Scientist: The target is a SnoaL-like protein, with this sequence: MSTARTVTLEELTRALRDAWDADTCAPEDRPAWSPQNPARGQCITTVLVVHDFLGGELVRGEVHVGGQQVDYHWWNRLADGTEIDLTREQFGADELVTGRQMVERPTGPHRVEREYERLSTRVLDRLDAADDPKTR

The starting minibinder is: SILEEILKFLDELEEAAKKDAKSALKLLKNFGKRFSKEPEEVREVVKSIMENPLFQELVKAAETGKSKGDLKYRIRHLRFSLKYPVVVQ

Predicted starting complex, target first:
């Protein structure tokens, strides 16, 4: 690793998808996490990692089931207006995402801080490994 | 490598920002001087980083006394952008 390497959003996305596990999702979603839905519960930790690479704003919407709000959903909006939602696939047909509010990144300790740090570390480790000439 | 030296500087900057914005600002304002005796190749990279908008915004944030959390995430953004710049395409 002697020089910076430009990565594509696709490469970052793959690193994130490969890093998702039960211990990178929000604690309350951990029992529902499975390999068949690896994005489940990952929206908050994922948006923080994406924000580290790309900046911009965090976007928050509501998740409704049967007309009742049951949760929030988070994704990213870049400075040029592009929106990136890598975890939307976690939701089944009965989970409807509505609304949107721009939110600044929380700057204090928060409930997913450990899970976010694990995800961040795994993503960087995967990008580092892909950069190694031996693994090319 | 020059990248590893820059990343070590960012480690020190992150530790300084944990103390207060003034400590971080001192390191930021001395960034160019710290590498002034390095080879021209290194000095040119350091100069280009100082001209980077992320670096300039980080300086402004430290000057205005932004929170430790704000400085932490601005330093992380700069670090990630230098190590793995991302192309959205």
């Amino acid at each position: 690793m002697s020089t910076a390497r430009t990565v594509t959003l696709e490469e970052l996305t793959r690193a994130l998808r490969d890093a998702w596990d039960a211990d990178t999702c929000a604690p309350e979603d951990r029992p529902a996490w499975s390999p068949q839905n690896p994005a489940r519960g990952q929206c908050i930790t994922t948006v923080l990692v994406v924000h580290d690479f790309l900046g911009g704003e965090l976007v928050r919407g509501e998740v409704h089931v049967g007309g009742q709000q049951v949760d929030y959903h988070w994704w990213n909006r870049l400075a040029d207006g592009t929106e990136i939602d890598l975890t939307r696939e976690q939701f089944g047909a009965d989970e409807l995402v509505t609304g949107r509010q721009m939110v600044e990144r929380p700057t204090g300790p928060h409930r997913v801080e450990r899970e976010y740090e694990r995800l961040s570390t795994r993503v960087l480790d995967r990008l580092d490994a892909a950069d190694d000439p031996k693994t090319r | 490598s020059i990248l590893e030296e820059i990343l070590k500087f960012l480690d020190e900057l992150e530790e300084a920002a944990k103390k207060d914005a003034k400590s971080a600002l001192k390191l930021l304002k001395n960034f160019g001087k710290r590498f002034s005796k390095e080879p021209e190749e290194v000095r040119e990279v350091v100069k280009s980083i100082m001209e980077n908008p992320l670096f300039q915004e980080l300086v402004k944030a430290a000057e205005t006394g932004k929170s430790k959390g704000d400085l932490k995430y601005r330093i992380r953004h700069l670090r990630f952008s230098l190590k793995y710049p991302v192309v959205v395409q």

Colleague: Every structure and binding outcome here is computed, and none has been measured.

Scientist: What does the first trial, Y73F+P85Y, do?

Colleague: Predicted binding is greatly reduced. In the parent, helical Tyr73 rests against the target's Arg105 and Thr107, while Pro85, in the C-terminal tail, touches target Ala4 and Thr6 and hydrogen-bonds to Val7, backbone to backbone. The variant cannot be placed reliably. Losing either the hydroxyl or proline's rigidity could be responsible.

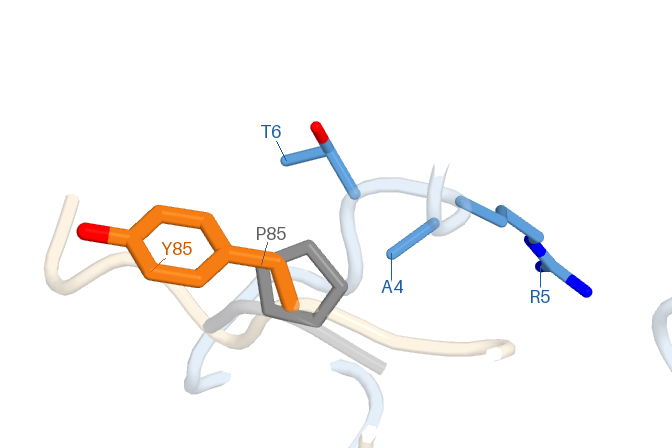
P85Y near target Ala4, Arg5 and Thr6, with the old side chain gray, the new one orange and target residues blue. Throughout, dashed lines are the polar contacts of just the one model drawn; the description keeps to bonds found in a majority of the models.

Scientist: And E4Y+Y84F?

Colleague: The predicted effect is strongly negative, with no dependable binding position. Binder Glu4, in the first helix, has no lasting contact. The tail's Tyr84, however, nestles among target Arg5, Val7, Phe53, Leu124, Leu127 and Asp128, hydrogen-bonding to the last two. Phenylalanine keeps the ring but lacks the hydroxyl, a plausible cost, though the pair isn't separated.

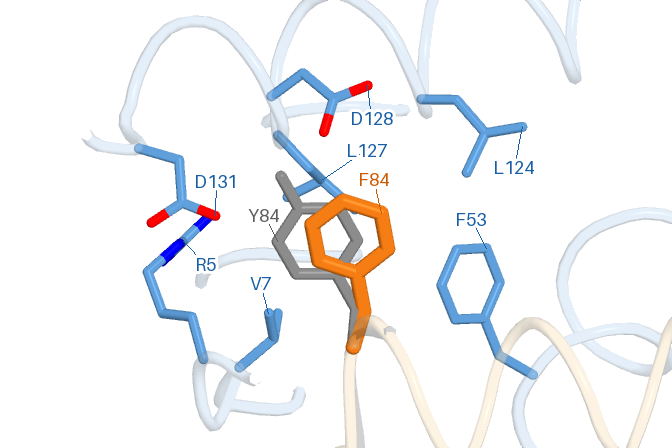
Y84F among target Val7, Phe53, Leu124, Leu127 and Asp128.

Scientist: How about Y84R+Q89L?

Colleague: Predicted binding is reduced. Arg84 forms a salt bridge with target Asp131 and hydrogen-bonds to nearby backbone, but leaves Phe53 and Leu124. The binder shifts, gaining contacts elsewhere while losing its Lys72 salt bridge to target Glu113 and its Tyr73 contacts. Terminal residue 89 stays unengaged. Polar bonds may be a poor substitute for the ring's hydrophobic fit.

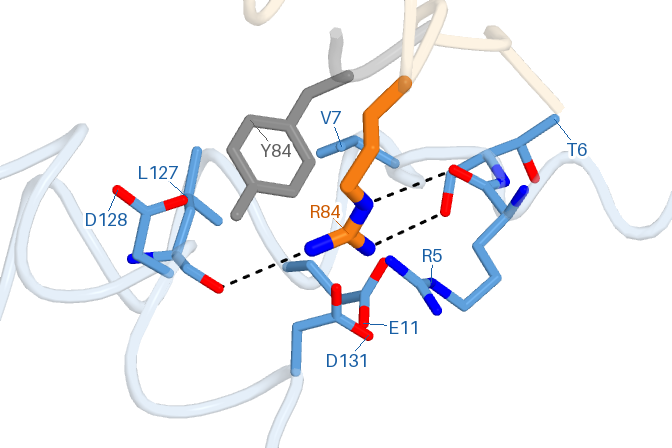
Y84R near target Arg5, Thr6, Leu127 and Asp131.

Scientist: What comes of D70H+L82I, both in the binder's last helix?

Colleague: Predicted binding is sharply reduced, and the docking becomes uncertain. In the parent, Asp70 only grazes target Thr107, and Leu82 only grazes Ala4, so contacts explain little. Isoleucine, branched close to the backbone, might suit the helix less well.

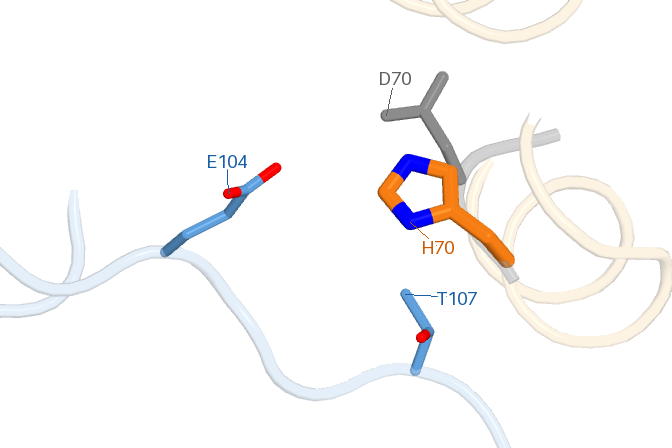
D70H beside target Glu104 and Thr107.

Scientist: And K72F+V87W?

Colleague: They have a large negative predicted effect, leaving no trustworthy arrangement. Phenylalanine cannot keep Lys72's salt bridge to target Glu113. Val87 lies against target Thr6 and pairs its backbone with Val7 and Leu9, like a short strand. Tryptophan might crowd that pairing.

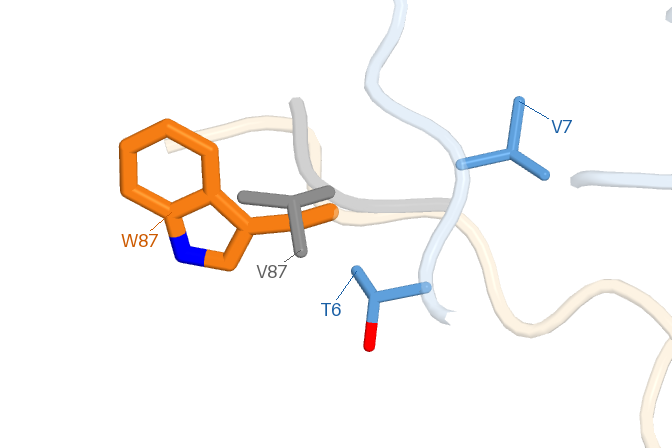
V87W beside target Thr6 and Val7.

Scientist: Next is D70E+R76Q.

Colleague: Predicted binding is improved, and this becomes the parent. Glu70 brushes target Thr107 just as aspartate does. Arg76, in the same helix, has salt bridges to target Asp52 and Glu117 and hydrogen bonds to Tyr116 and Ser120, whereas Gln76 only skims Asp52 and Tyr116. The binder's Pro85 also loses target Thr6. These losses don't explain the gain, but they show that Arg76's network is dispensable in this pair.

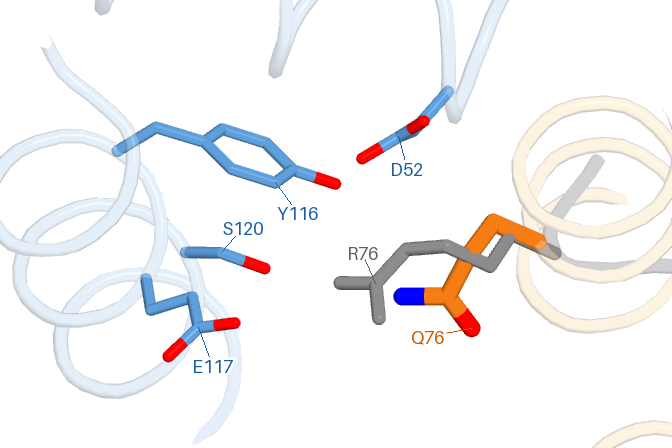
R76Q near target Asp52, Tyr116, Glu117 and Ser120.

Scientist: What about Y73F+V87I?

Colleague: Predicted binding is much reduced. Yet Phe73 touches target His51 and Arg105 as tyrosine does in this parent, and Ile87 retains the Thr6 contact and the backbone pairing. The contacts offer no explanation. Y73F has now appeared in both this pair and the first, which casts suspicion on it without isolating it.

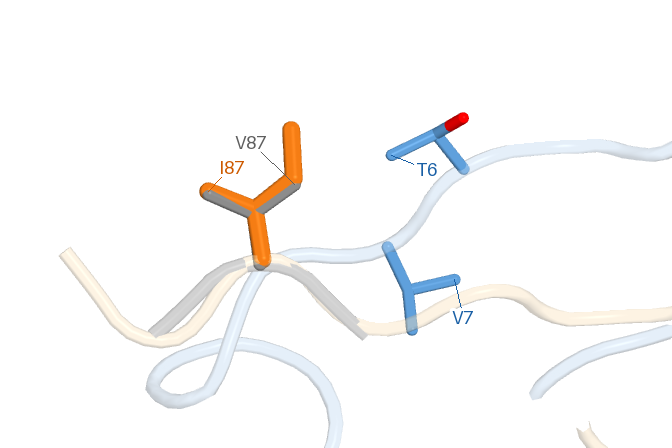
V87I beside target Thr6 and Val7.

Scientist: How does I2K+L3I fare, in the binder's first helix?

Colleague: Its predicted effect is negative. Position 2 has no persistent target contact either way. Leu3 lightly meets target Ser2, Thr3 and Ala4, while Ile3 reaches only Ala4, and binder His77 gains contact with target Asp52. Such small changes say little, so the cost may lie in the binder's own fold.

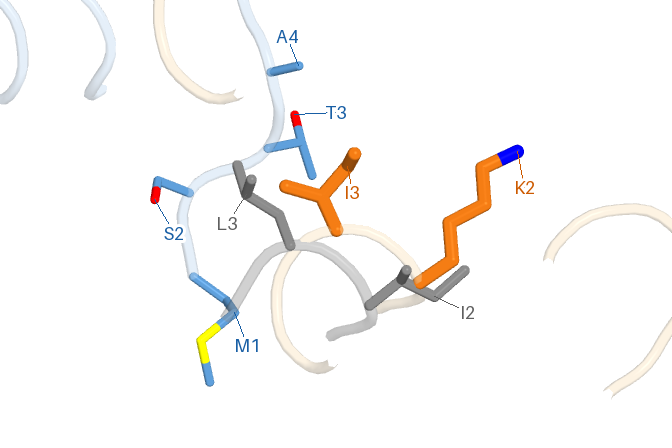
L3I and I2K near target Met1, Ser2, Thr3 and Ala4.

Scientist: And Y73T+H77L?

Colleague: Predicted binding is heavily reduced. Leu77 settles against target Asp52, Phe53 and Leu124, where histidine only skirts residues 51 to 55. But the binder moves, and little Thr73 leaves target His51 and Arg105 for faint contacts around Glu117. Despite new hydrogen bonds elsewhere, binder Lys72 loses its salt bridge, which in this parent is to Glu117, and Tyr84 loses target Val7. The ring at 73 may help hold the helix in position.

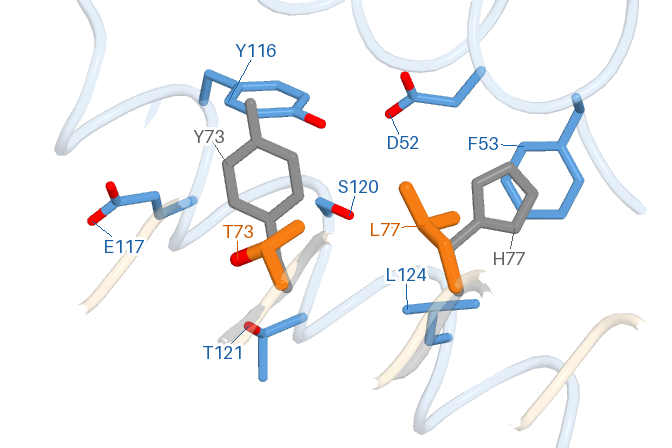
H77L and Y73T near target Asp52, Phe53, Glu117 and Leu124, with the old binder laid onto the new pose.

Scientist: What happens with S1W+K83M?

Colleague: The predicted effect is markedly negative. Trp1 loses serine's slight touch on the target's N-terminus. Met83, at the end of the last helix, makes a backbone hydrogen bond with target Arg5 but cannot keep lysine's salt bridge to Asp128. The binder's Lys72 salt bridge goes too, and added contacts at Gln76 and Pro85 apparently don't compensate. Positive charge probably suits these acidic neighbours.

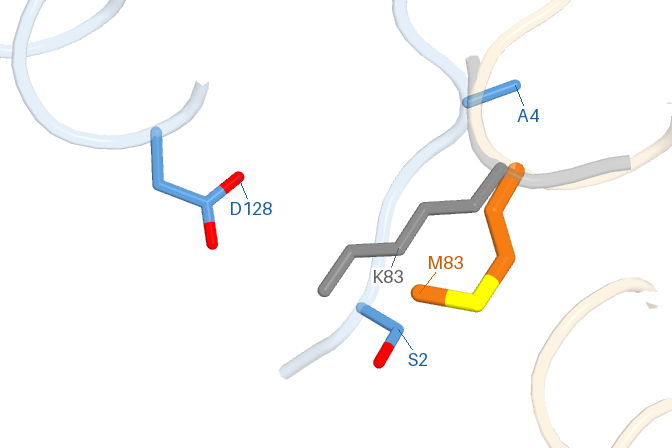
K83M near target Ser2, Ala4 and Asp128.

Scientist: And V86H+V87T, in the tail?

Colleague: Predicted binding is greatly reduced, with no convincing placement. The parent's Val86 tucks against target Val7, Phe53 and Leu54, a hydrophobic patch likely to disfavor a larger, polar histidine. Threonine is close to valine in shape, so I suspect His86 more.

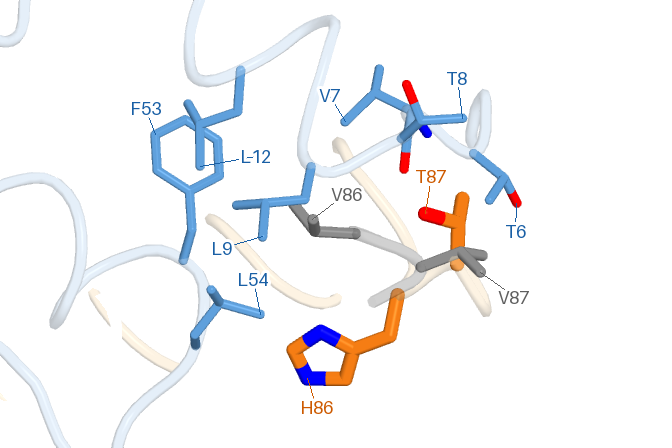
V86H and V87T near target Thr6, Val7, Phe53 and Leu54, with the variant laid onto the earlier design's pose.

Scientist: What does F80I+V88Y give?

Colleague: A positive predicted effect, and both replacements are carried forward. Helical Ile80 keeps phenylalanine's contacts with target Asp52, Phe53 and Leu124, suggesting that no ring is needed there. In the tail, Tyr88 keeps target Leu78 but gives up Leu54. The binder's His77 gains target Asp52 and its Pro85 gains Arg5 and Thr6, though Tyr84 loses its hydrogen bond to Leu127's backbone. Neither replacement can take sole credit.

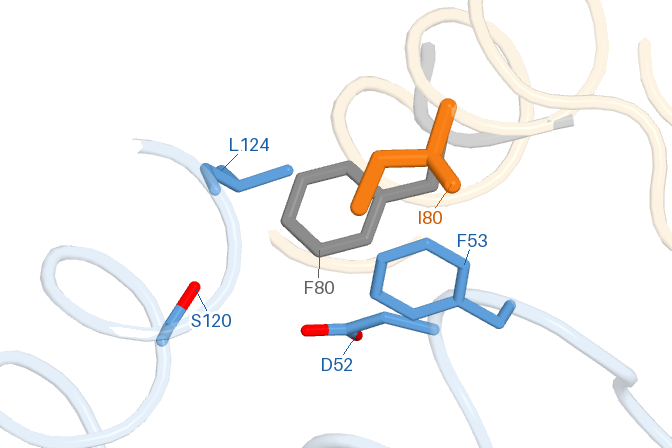
F80I among target Asp52, Phe53, Ser120 and Leu124.

Scientist: Then I80L+V87T?

Colleague: Predicted binding is improved, making this the parent. Leu80 stays on target Asp52 and Phe53 but releases Leu124. Thr87 keeps Thr6 and the backbone pairing, dropping the parent's contact with Thr8. The binder's Glu4 now reaches target Ser2, and its Tyr88 reaches Asp80. Leucine generally favors helices and threonine extended strands, so either could help. Threonine's fit here also adds to the suspicion on His86 earlier.

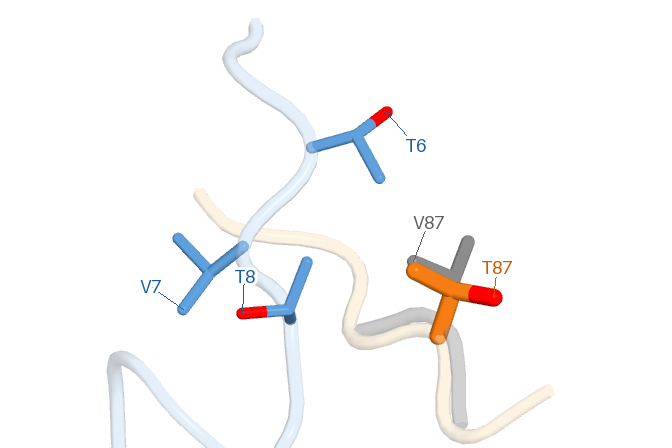
V87T beside target Thr6, Val7 and Thr8.

Scientist: What about H77R+L80F?

Colleague: Predicted binding is severely reduced, and no clear docking emerges. The parent's His77 lies against target Asp52 and hydrogen-bonds to Gly55's backbone, while Leu80 meets Asp52 and Phe53. Earlier parents accommodate Phe80, so the long, charged arginine is the likelier problem, although the surrounding sequence has changed.

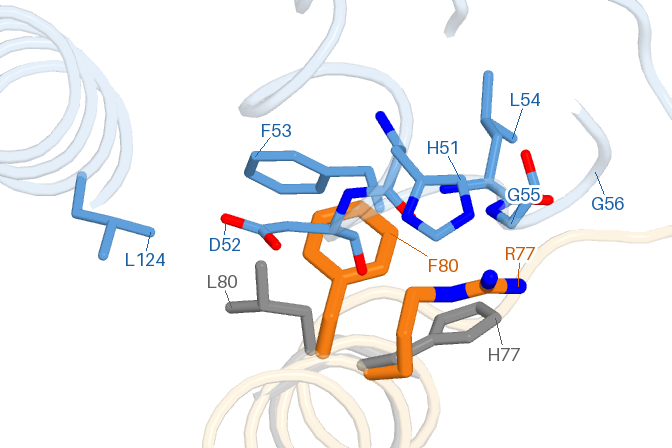
L80F and H77R near target Asp52, Phe53 and Gly55, with the variant laid onto the earlier design's pose.

Scientist: And Y84K+P85S?

Colleague: The predicted effect is strongly negative, leaving the binder's position unresolved. Lysine removes the ring that lies among target Val7, Phe53, Leu124 and Leu127. Serine replaces the proline against Arg5 and Thr6, probably loosening the tail where it pairs with Val7.

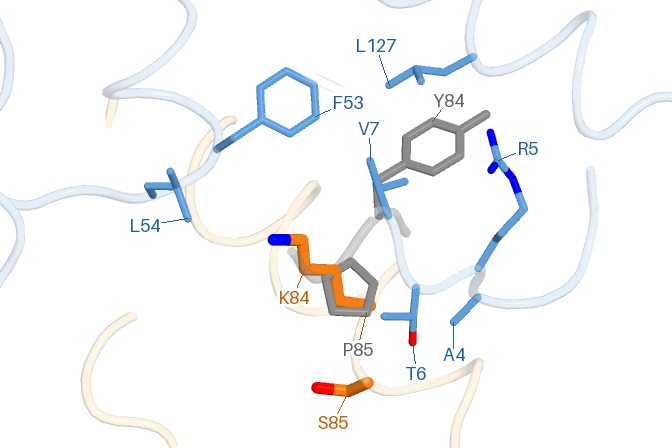
Y84K and P85S near target Arg5, Thr6, Val7, Phe53 and Leu127, with the variant laid onto the earlier design's pose.

Scientist: How does E4K+Y73M turn out?

Colleague: Predicted binding is reduced. Lys4 loses glutamate's contact with target Ser2. Met73 keeps only Arg105, whereas tyrosine also spans His51 and Thr107. The binder's Glu70 gains Thr107 and its Tyr88 gains target Leu54, but a flexible chain may cover this surface less well than tyrosine.

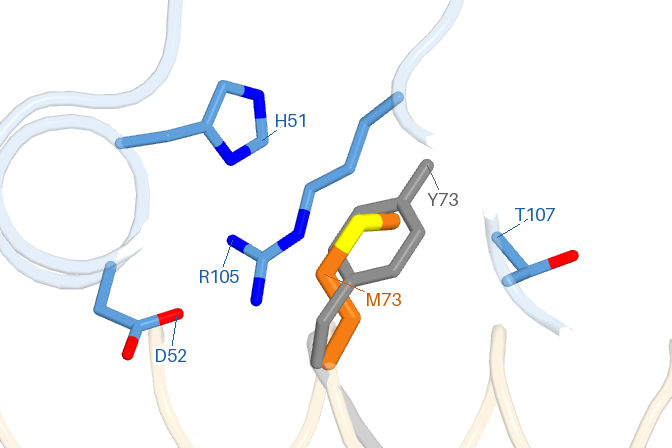
Y73M near target His51, Arg105 and Thr107.

Scientist: And Y73D+P85M?

Colleague: That has a large negative predicted effect, with no credible placement. Aspartate might seem a match for target Arg105, but it is probably too short to span His51 and Thr107 as well. Methionine also removes proline's constraint beside target Arg5 and Thr6. Either could contribute.

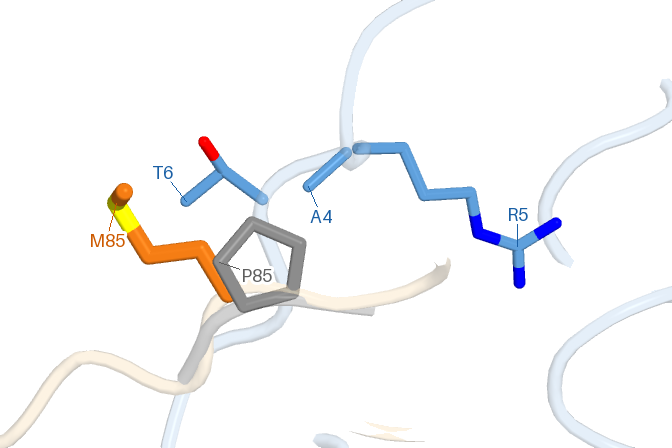
P85M beside target Ala4, Arg5 and Thr6.

Scientist: Which design is best overall?

Colleague: The one carrying D70E+R76Q+F80L+V87T+V88Y. Its predicted binding is greatly improved over the start, and its modelled interface is confident.

Its sequence is: SILEEILKFLDELEEAAKKDAKSALKLLKNFGKRFSKEPEEVREVVKSIMENPLFQELVKAAETGKSKGELKYRIQHLRLSLKYPVTYQ

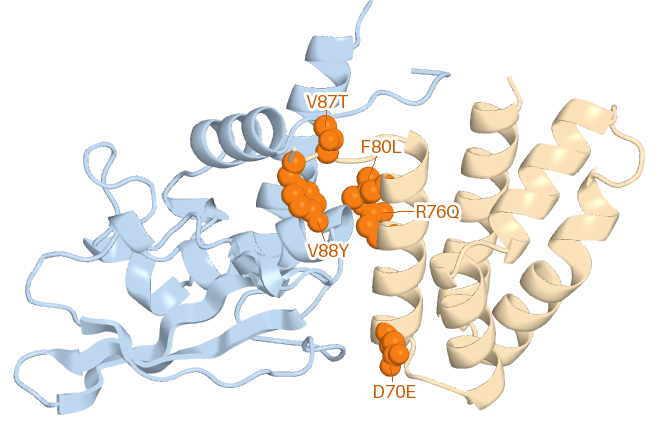
The final complex, with the target pale blue, the binder pale orange and side chains that differ from the start as orange spheres.

Scientist: So what does this target want from a binder?

Colleague: The predictions favor a helix followed by an extended tail that pairs with the target's N-terminal backbone. On the helix, they favor Tyr73 against target His51, Arg105 and Thr107, Gln76 and His77 by Asp52, and an aliphatic Leu80 on Phe53. Binder lysines 72 and 83 complement target Glu117 and Asp128.

In the tail, they favor Tyr84 for both hydrophobic contact and hydrogen bonding, a rigid Pro85, a small hydrophobic Val86 and a compact Thr87. Tyr88 finishes against target Leu9, Leu78 and Asp80.

They argue against replacing Tyr73, Tyr84 or Pro85, removing those lysines' charges, or adding bulk at 86 and 87. Because replacements come in pairs, each preference remains an inference, and extra contacts alone don't guarantee better predicted binding.